Mutations in a minibinder against gamma-glutamylcyclotransferase

The target was gamma-glutamylcyclotransferase from Arcticibacter tournemirensis.

Target sequence: MKENFLFIYGSLLTPSNPFGAYLMENSTLWSKGCIKGTLYDTGDYPAAIYDTASPNLVHGSIYELGPNRHDIFKVLDEYEGFNEDHLESSEFIRCECEVLAGNEVKICWTYVYNRSYVHLPAIPSGDYILYKKG

Starting binder sequence: QDEVERAIRSILRQVKRVERALRGRKGRSRREEAELMFRILRARPGPSMARHRREIRSGDRRRRERNRREFRRFRRKWLEELFAVFMRLRQ

The two are predicted to dock like this:
Amino acid sequence: MKENFLFIYGSLLTPSNPFGAYLMENSTLWSKGCIKGTLYDTGDYPAAIYDTASPNLVHGSIYELGPNRHDIFKVLDEYEGFNEDHLESSEFIRCECEVLAGNEVKICWTYVYNRSYVHLPAIPSGDYILYKKG
Amino acid sequence: QDEVERAIRSILRQVKRVERALRGRKGRSRREEAELMFRILRARPGPSMARHRREIRSGDRRRRERNRREFRRFRRKWLEELFAVFMRLRQ
Repeated sequence: MKENFLFIYGSLLTPSNPFGAYLMENSTLWSKGCIKGTLYDTGDYPAAIYDTASPNLVHGSIYELGPNRHDIFKVLDEYEGFNEDHLESSEFIRCECEVLAGNEVKICWTYVYNRSYVHLPAIPSGDYILYKKG
Repeated sequence: QDEVERAIRSILRQVKRVERALRGRKGRSRREEAELMFRILRARPGPSMARHRREIRSGDRRRRERNRREFRRFRRKWLEELFAVFMRLRQ
């Protein structure tokens, strides 16, 4: 079910981030995956632009959510700055994206960037964890 | 820097007030823990956060955009520090 899967590609991937730890404590790692699009560096955290026509990939992990998914989204929406009643003011938008996982496509919720990115450096690998290692 | 530390201490005081309000309750449930967590996430910012909010509404368009970006970065850092405290307190 597309409603029960969340794709994360950035700060939430690390257990040292308390929101990442919260997600991992309350969900199950399903698989690695990627979305078509471009990953940018905001200075302190990454931002993905989802674009099915892109030749680039943004790498991350798919988490399966259980009956607690509404609580998880309430927590993560606050952290990511998503307000479904005020989309224009949201830093990230939680939307459904096609995530490539091996030979299949899985529809997952994903936090995609909703601000100007023209002045942000691109992360060429599309892999935030690799990028942080240098 | 000092403003971030003061904001964190202000938020920690708010967290302690909420914890104290819940202290005498028996049979604390996952639901009650979630409610505390959401109160913490929605806690009002201290005086330094109020100053940041005023700054993002002033100036020309480029200054306002820069101030909004700085506020968003400060807010994420603030939430990380506050939520780390919450995660420790619930243990």

All structures and binding outcomes described here were predicted by computation, and none was measured.

The first mutant carried R76E, in the binder's third helix. Its predicted binding was far worse than that of the starting design, which remained the working design. Binder Arg76 had rested against target Tyr45 and Tyr79, hydrogen-bonded to Tyr79 and formed a salt bridge with target Glu80. The mutant could not be placed reliably, probably because glutamate shortened the side chain and set one negative charge against another.

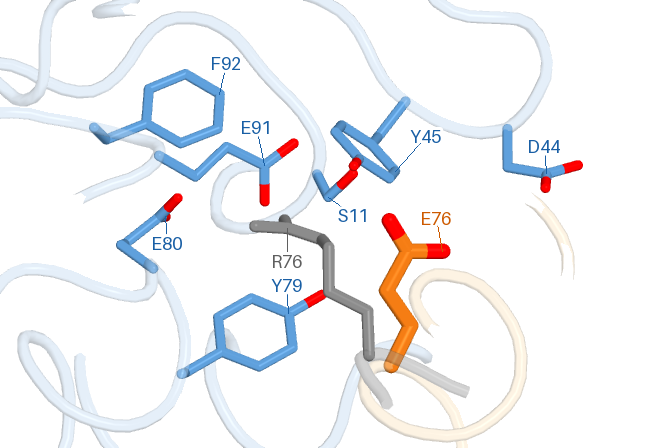
R76E overlaid on the earlier pose near target Tyr45, Tyr79 and Glu80, with the old side chain gray, the new one orange and target residues blue. Throughout, dashed lines are the polar contacts of just the one model drawn; the description keeps to bonds found in a majority of the models.

With R75E and E80Y, both in helix 3, predicted binding weakened sharply, and the pair was dropped. Binder Arg75 had bonded to the backbone and carboxylate of target Glu78, while binder Glu80 had lain against target Pro18 and hydrogen-bonded to target Tyr79. No dependable complex emerged. Either charge repulsion or the bulk of tyrosine could have been responsible.

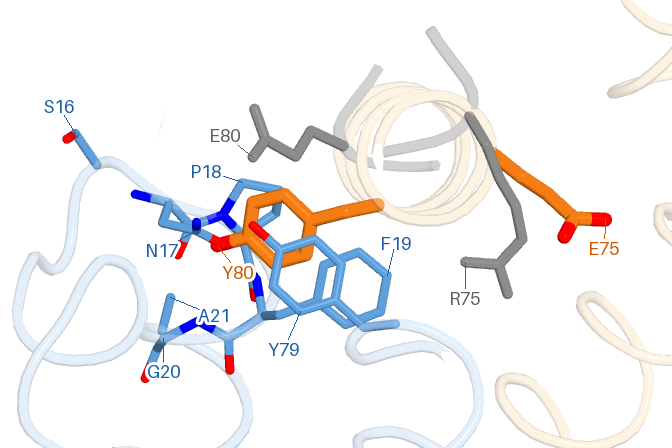
E80Y and R75E overlaid on the earlier pose, with target Asn17, Pro18, Phe19 and Tyr79.

Relative to the working design, S48E was predicted to bind about the same. Neither serine nor glutamate at this helix 2 position made a lasting contact with the target, and the mutation was not kept.

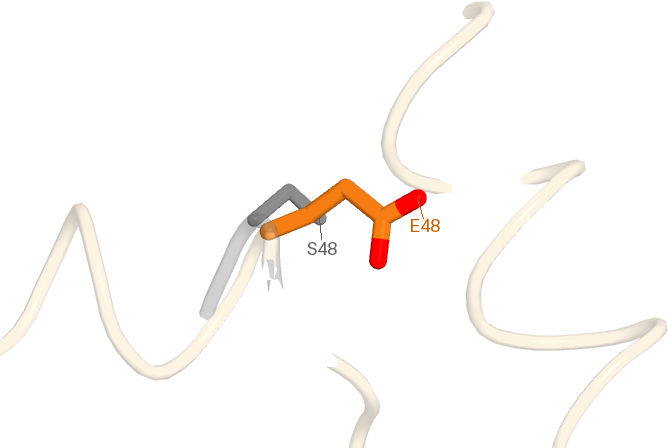
S48E, with no target residue near enough to draw.

In silico, the affinity of the R73K mutant was on par with that of the working design. Arg73, in binder helix 3, had only grazed target Asp44 and Tyr45. Lysine settled against Asp44 and hydrogen-bonded to the backbone of target Thr42, but the closer contact brought no evident gain, and arginine stayed.

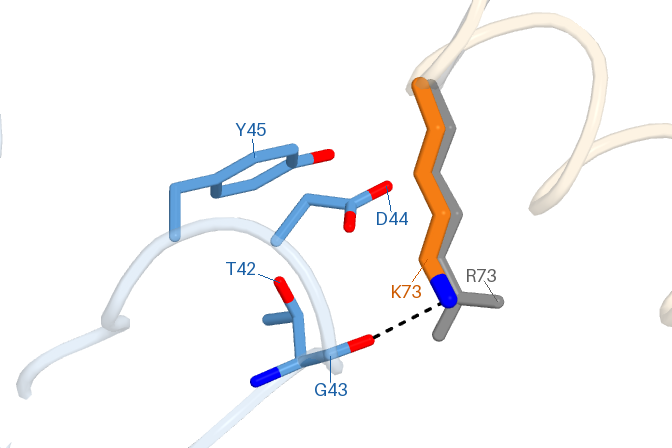
R73K beside target Thr42, Asp44 and Tyr45.

Together, E80S, F83R and M87I rendered the modelled binder far less sticky toward the target, and they were discarded. On helix 3, binder Phe83 had nestled among target Pro18, Phe19, Tyr22 and Val75, flanked by binder Met87 on target Tyr22 and binder Glu80 on target Tyr79. The mutant had no reliable placement. A charge in that hydrophobic patch was a plausible cause, though the mutations were not separated.

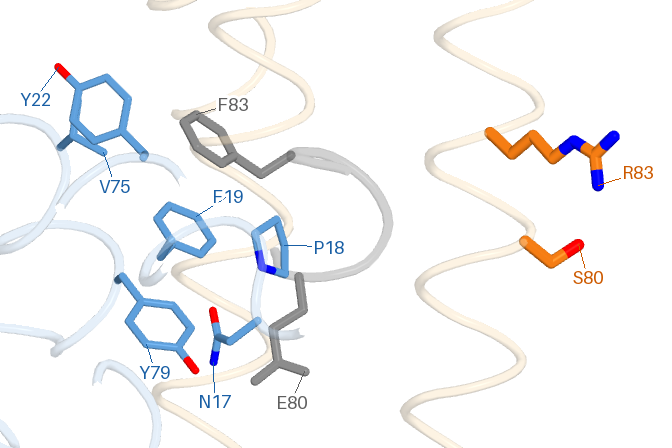
F83R and E80S overlaid on the earlier pose, with target Pro18, Phe19, Tyr22, Val75 and Tyr79.

Once the binder acquired R73E and L79Y, the complex was predicted to be much less stable, and neither was kept. Binder Leu79 had fitted against target Phe19 and Tyr79, where a tyrosine may have been too large. Glutamate at binder position 73 may also have been repelled by target Asp44. The mutant's position was too uncertain to check either idea.

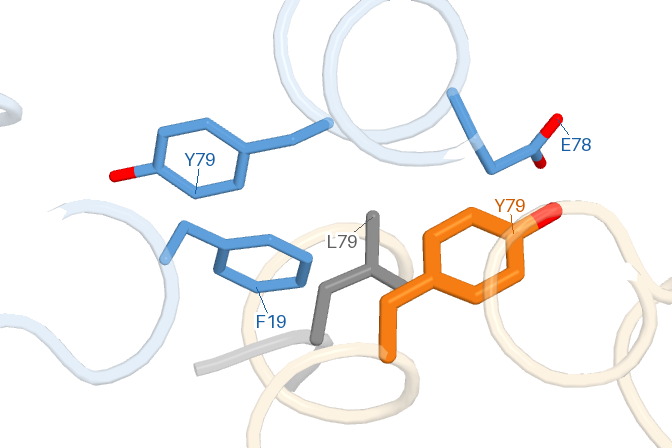
L79Y overlaid on the earlier pose, with target Phe19, Glu78 and Tyr79.

Predicted binding after P45A was better than that of the working design, and this mutant took its place. Neither residue at this helix 2 position contacted the target steadily. Elsewhere, binder Glu3 gained a salt bridge to target Arg115, and binder Arg6 gained packing and a hydrogen bond with target His86. Binder Met37 let go of target Tyr22 and Val75, and binder Leu41 of target Phe19. Proline disrupts helices, so alanine may have relaxed helix 2 and changed how the binder sat.

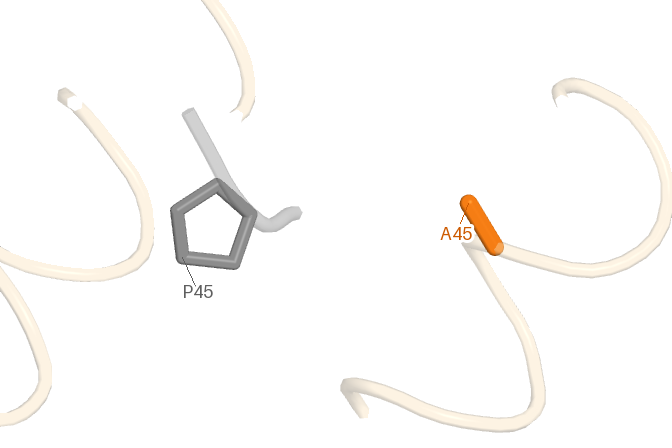
P45A with the old binder overlaid on the new pose and no target residue near enough to draw.

With R53E, R73K and W78L, predicted binding improved, and all three entered the working design. Binder positions 53 (helix 2) and 78 (helix 3) had no lasting target contact before or after. Binder Arg73 had by now formed a hydrogen bond to the target's Thr42 backbone and a salt bridge with its Asp44, whereas lysine only leaned on Asp44. The contacts did not explain the gain, and R73K alone had been neutral in the starting design.

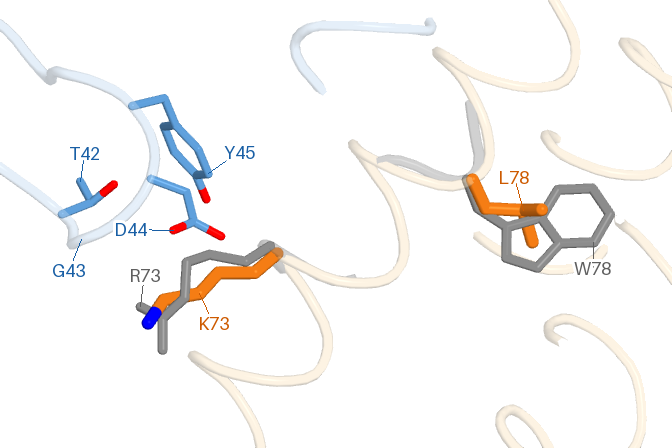
R73K and W78L, with target Thr42, Asp44 and Tyr45.

Relative to the working design, the helix 1 mutant with R6S and S10R was predicted to bind worse, and it was set aside. Binder Arg6 had hydrogen-bonded to target His86 and Ser89, contacts that the short serine lost. At binder position 10, a hydrogen bond to target Glu78 became a salt bridge. The loss of Arg6 seemed the likelier cause.

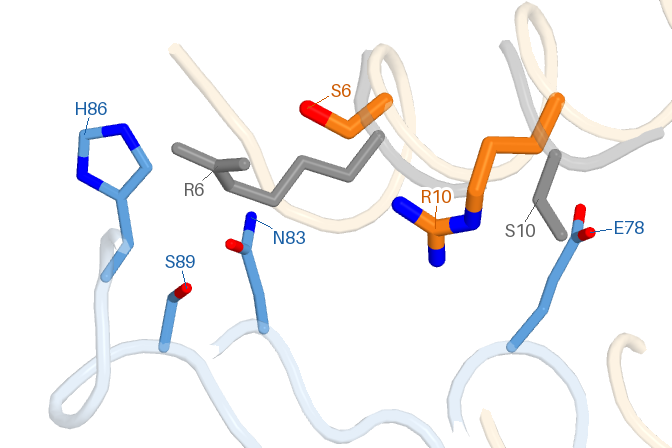
S10R and R6S, with target Glu78, Asn83, His86 and Ser89.

In silico, the affinity of the R76Q mutant declined steeply, so binder Arg76 was retained. No trustworthy arrangement replaced its contacts with target Tyr45, Tyr79 and Glu80. Since neutral glutamine fared badly just as glutamate had, repulsion alone seemed an insufficient explanation. The site appeared to need arginine's positive charge, its reach, or both.

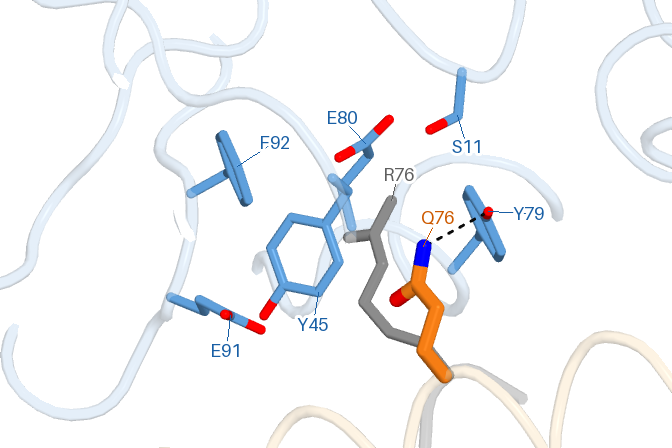
R76Q among target Tyr45, Tyr79, Glu80 and Glu91.

The combination of R69V, R76Q and E80K in helix 3 made the modelled binder far less sticky, and it was rejected. Binder Arg69 had held no steady contact, but binder Glu80 had sat against target Pro18, Phe19 and Tyr79. The mutant could not be positioned with confidence. R76Q alone had caused a large loss, so little could be learned about the other mutations.

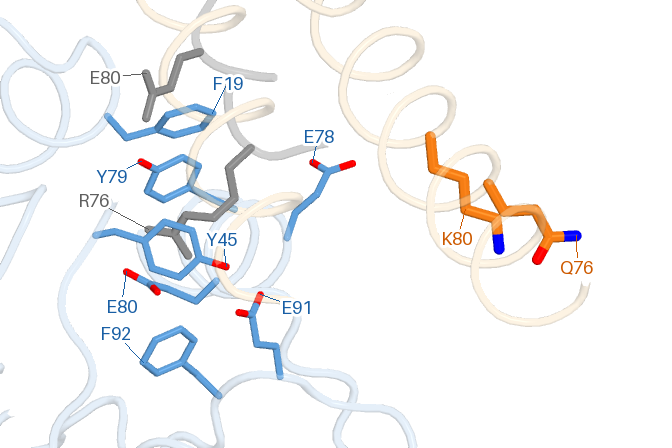
E80K and R76Q overlaid on the earlier pose, with target Phe19, Tyr45, Tyr79 and Glu80.

When the binder acquired S10R and R17E, the complex was predicted to be about as stable as before, and the working design stood. Binder Arg10 formed a salt bridge with target Glu78 and a hydrogen bond to target Asn83. However, binder Arg13 lost its own bridge to Glu78, and binder position 17 lost a glancing contact with it. Helix 1 may simply have traded one partner for Glu78 for another.

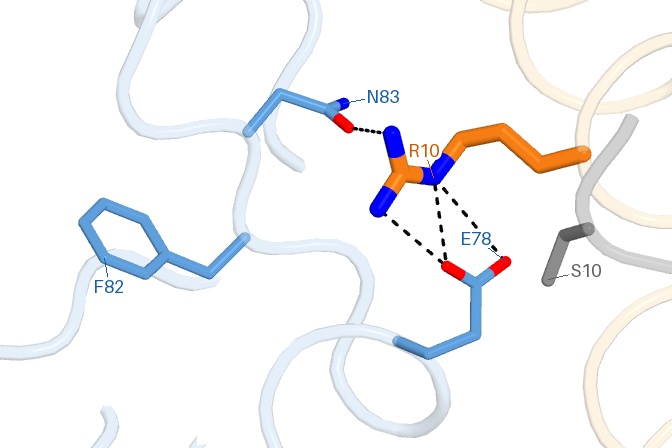
S10R beside target Glu78, Phe82 and Asn83.

Predicted binding after S10E and R69L was on par with that of the working design, and neither was adopted. Binder Glu10 only brushed target Glu78, giving up serine's hydrogen bond, while binder Leu69 gained contact with target Thr42. Binder Arg62 and Lys73 formed hydrogen bonds to target His119 and the Thr42 backbone, respectively, and binder Arg6 left target His86. Gains and losses may have cancelled.

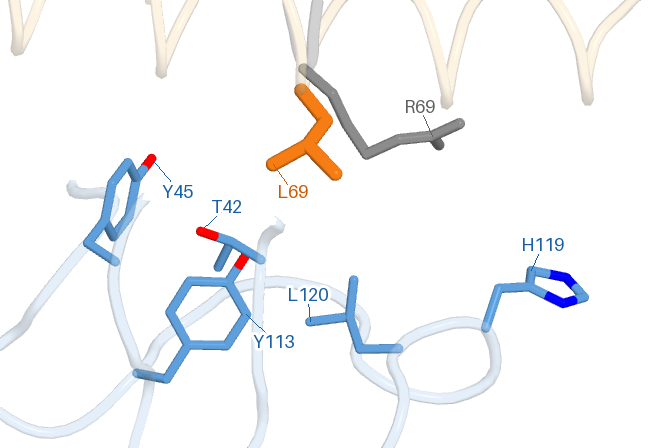
R69L near target Thr42, Tyr45, His119 and Leu120.

With Q1T, E3N and S10H, near the binder's N terminus, predicted binding weakened greatly, and the set was dropped. None of the new residues held the target, whereas binder Ser10 had bonded to target Glu78 and binder Glu3 had grazed target Arg115. Binder Arg6 and Arg13 also lost target His86 and Glu78. Helix 1 appeared to disengage, and new contacts, including a salt bridge from binder Arg42 to target Glu78, did not compensate.

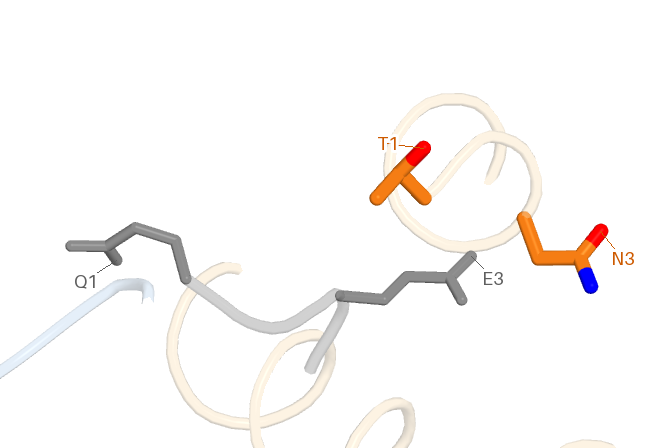
E3N and Q1T with the old binder overlaid on the new pose and no target residue near enough to draw.

Relative to the working design, the helix 3 mutant with R72Q, A84L and M87L was expected to bind about the same, and it was not carried forward. Binder Gln72 stayed against target Glu91 and removed a like-charge approach to target Arg115, but binder Arg68 then drew close to Arg115. Binder Leu84 touched target Pro18 as alanine had, while binder Leu87 gave up target Tyr22 and barely reached Pro18. Even the loss of binder Arg76's hydrogen bond to target Tyr79 was tolerated here.

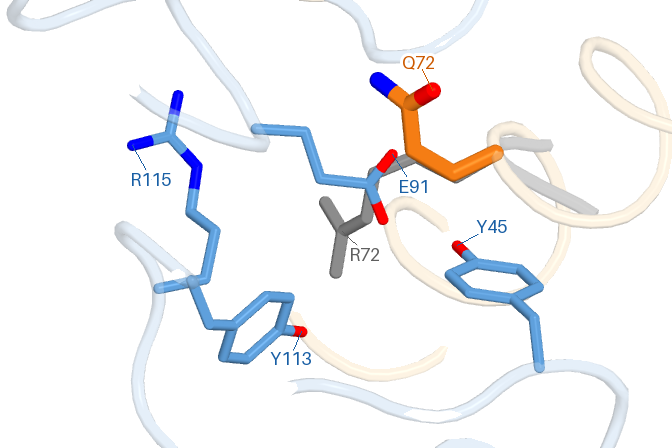
R72Q near target Tyr45, Glu91, Tyr113 and Arg115.

In silico, the affinity of the mutant with R61P and R64E improved, and it became the working design. Neither helix 3 position had a lasting target contact before or after, and binder Ser10 lost its packing against target Glu78, so the contacts did not account for the gain. A change in local backbone shape, or less repulsion within this arginine-rich stretch, was possible.

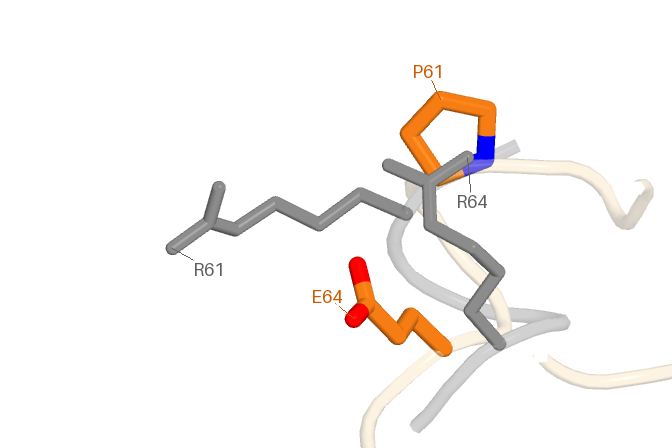
R61P and R64E, with no target residue near enough to draw.

A21L, I56A and F71V, one in each helix, rendered the modelled binder much less sticky and were discarded. None of these positions engaged the target in either design. Binder Glu3 and Arg6 nevertheless lost target Arg115 and His86, while binder Arg42 and Arg69 reached target Glu78 and Leu120. Resizing hydrophobic side chains may have disturbed the packing between the helices.

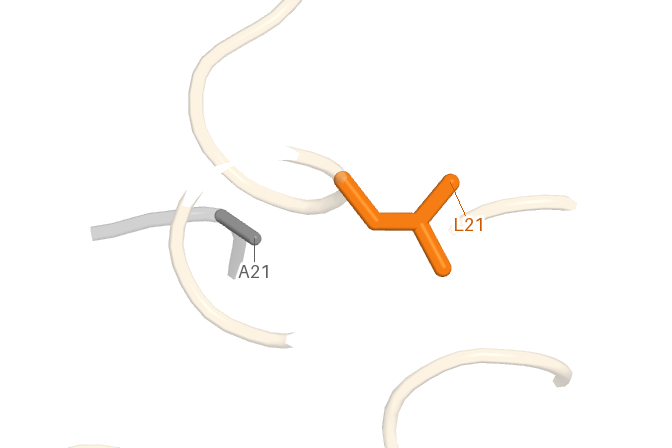
A21L with the old binder overlaid on the new pose and no target residue near enough to draw.

Once the binder acquired K77R, in helix 3, the complex was predicted to be far less stable, and lysine was retained. Lysine had made no steady target contact, whereas arginine formed a salt bridge with target Asp44. Again binder Arg42 and Arg69 met target Glu78 and Leu120, while binder Glu3 and Arg6 lost their partners. The new bridge may have favored a shifted position at the expense of helix 1.

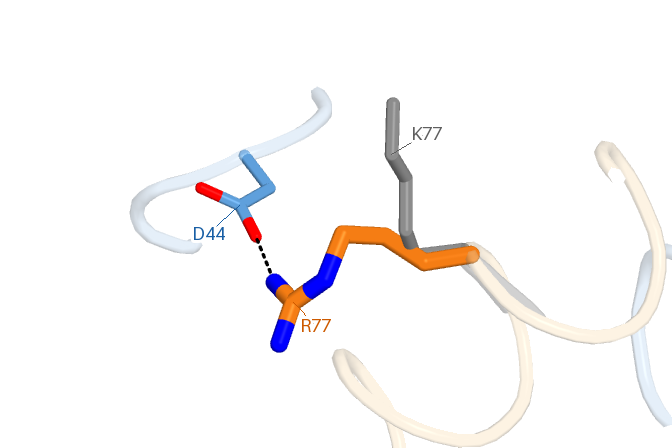
K77R beside target Asp44.

The best design overall carried P45A, R53E, R61P, R64E, R73K and W78L. It was predicted to bind far better than the starting design, with a confidently modelled interface.

Final binder sequence: QDEVERAIRSILRQVKRVERALRGRKGRSRREEAELMFRILRARAGPSMARHEREIRSGDPRREERNRREFRKFRRKLLEELFAVFMRLRQ

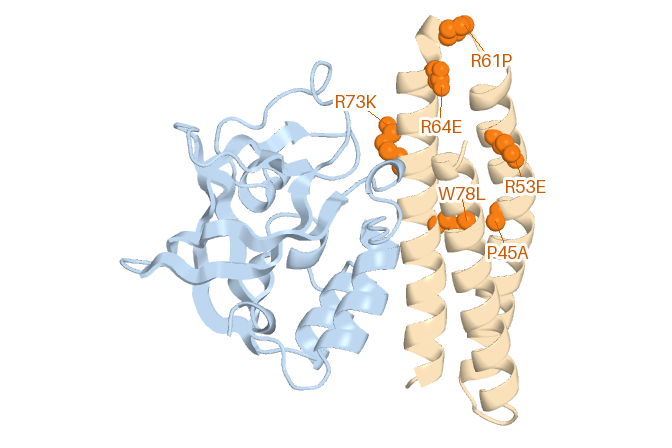
The whole final complex, with the target pale blue, the binder pale orange and side chains that differ from the start as orange spheres.

The predictions favored a binder anchored by helix 3. The clearest requirement was arginine at binder position 76, lying against target Tyr45 and Tyr79 and pairing with target Glu80. Nearby, hydrophobic Leu79 and Phe83 of the binder covered the patch around target Phe19, binder Glu80 hydrogen-bonded to target Asn17 and Tyr79, and binder Arg75 bonded to the target backbone at Glu78 and Tyr79. These were changed only in combinations, so their individual importance remained an inference. Binder positions 72, 73, 84 and 87 accepted some substitution.

The predictions also favored keeping helix 1 engaged through polar side chains, with binder Glu3 on target Arg115, binder Arg6 on target His86, and binder Ser10 and Arg13 on target Glu78. Improvements came with mutations mostly outside the interface, of which only P45A was isolated. The changes to avoid were replacing binder Arg76, combinations that altered the charge or bulk of the neighboring anchors or resized several hydrophobic residues away from the interface, and new contacts gained while helix 1 lost its hold, even from a mutation as conservative as K77R.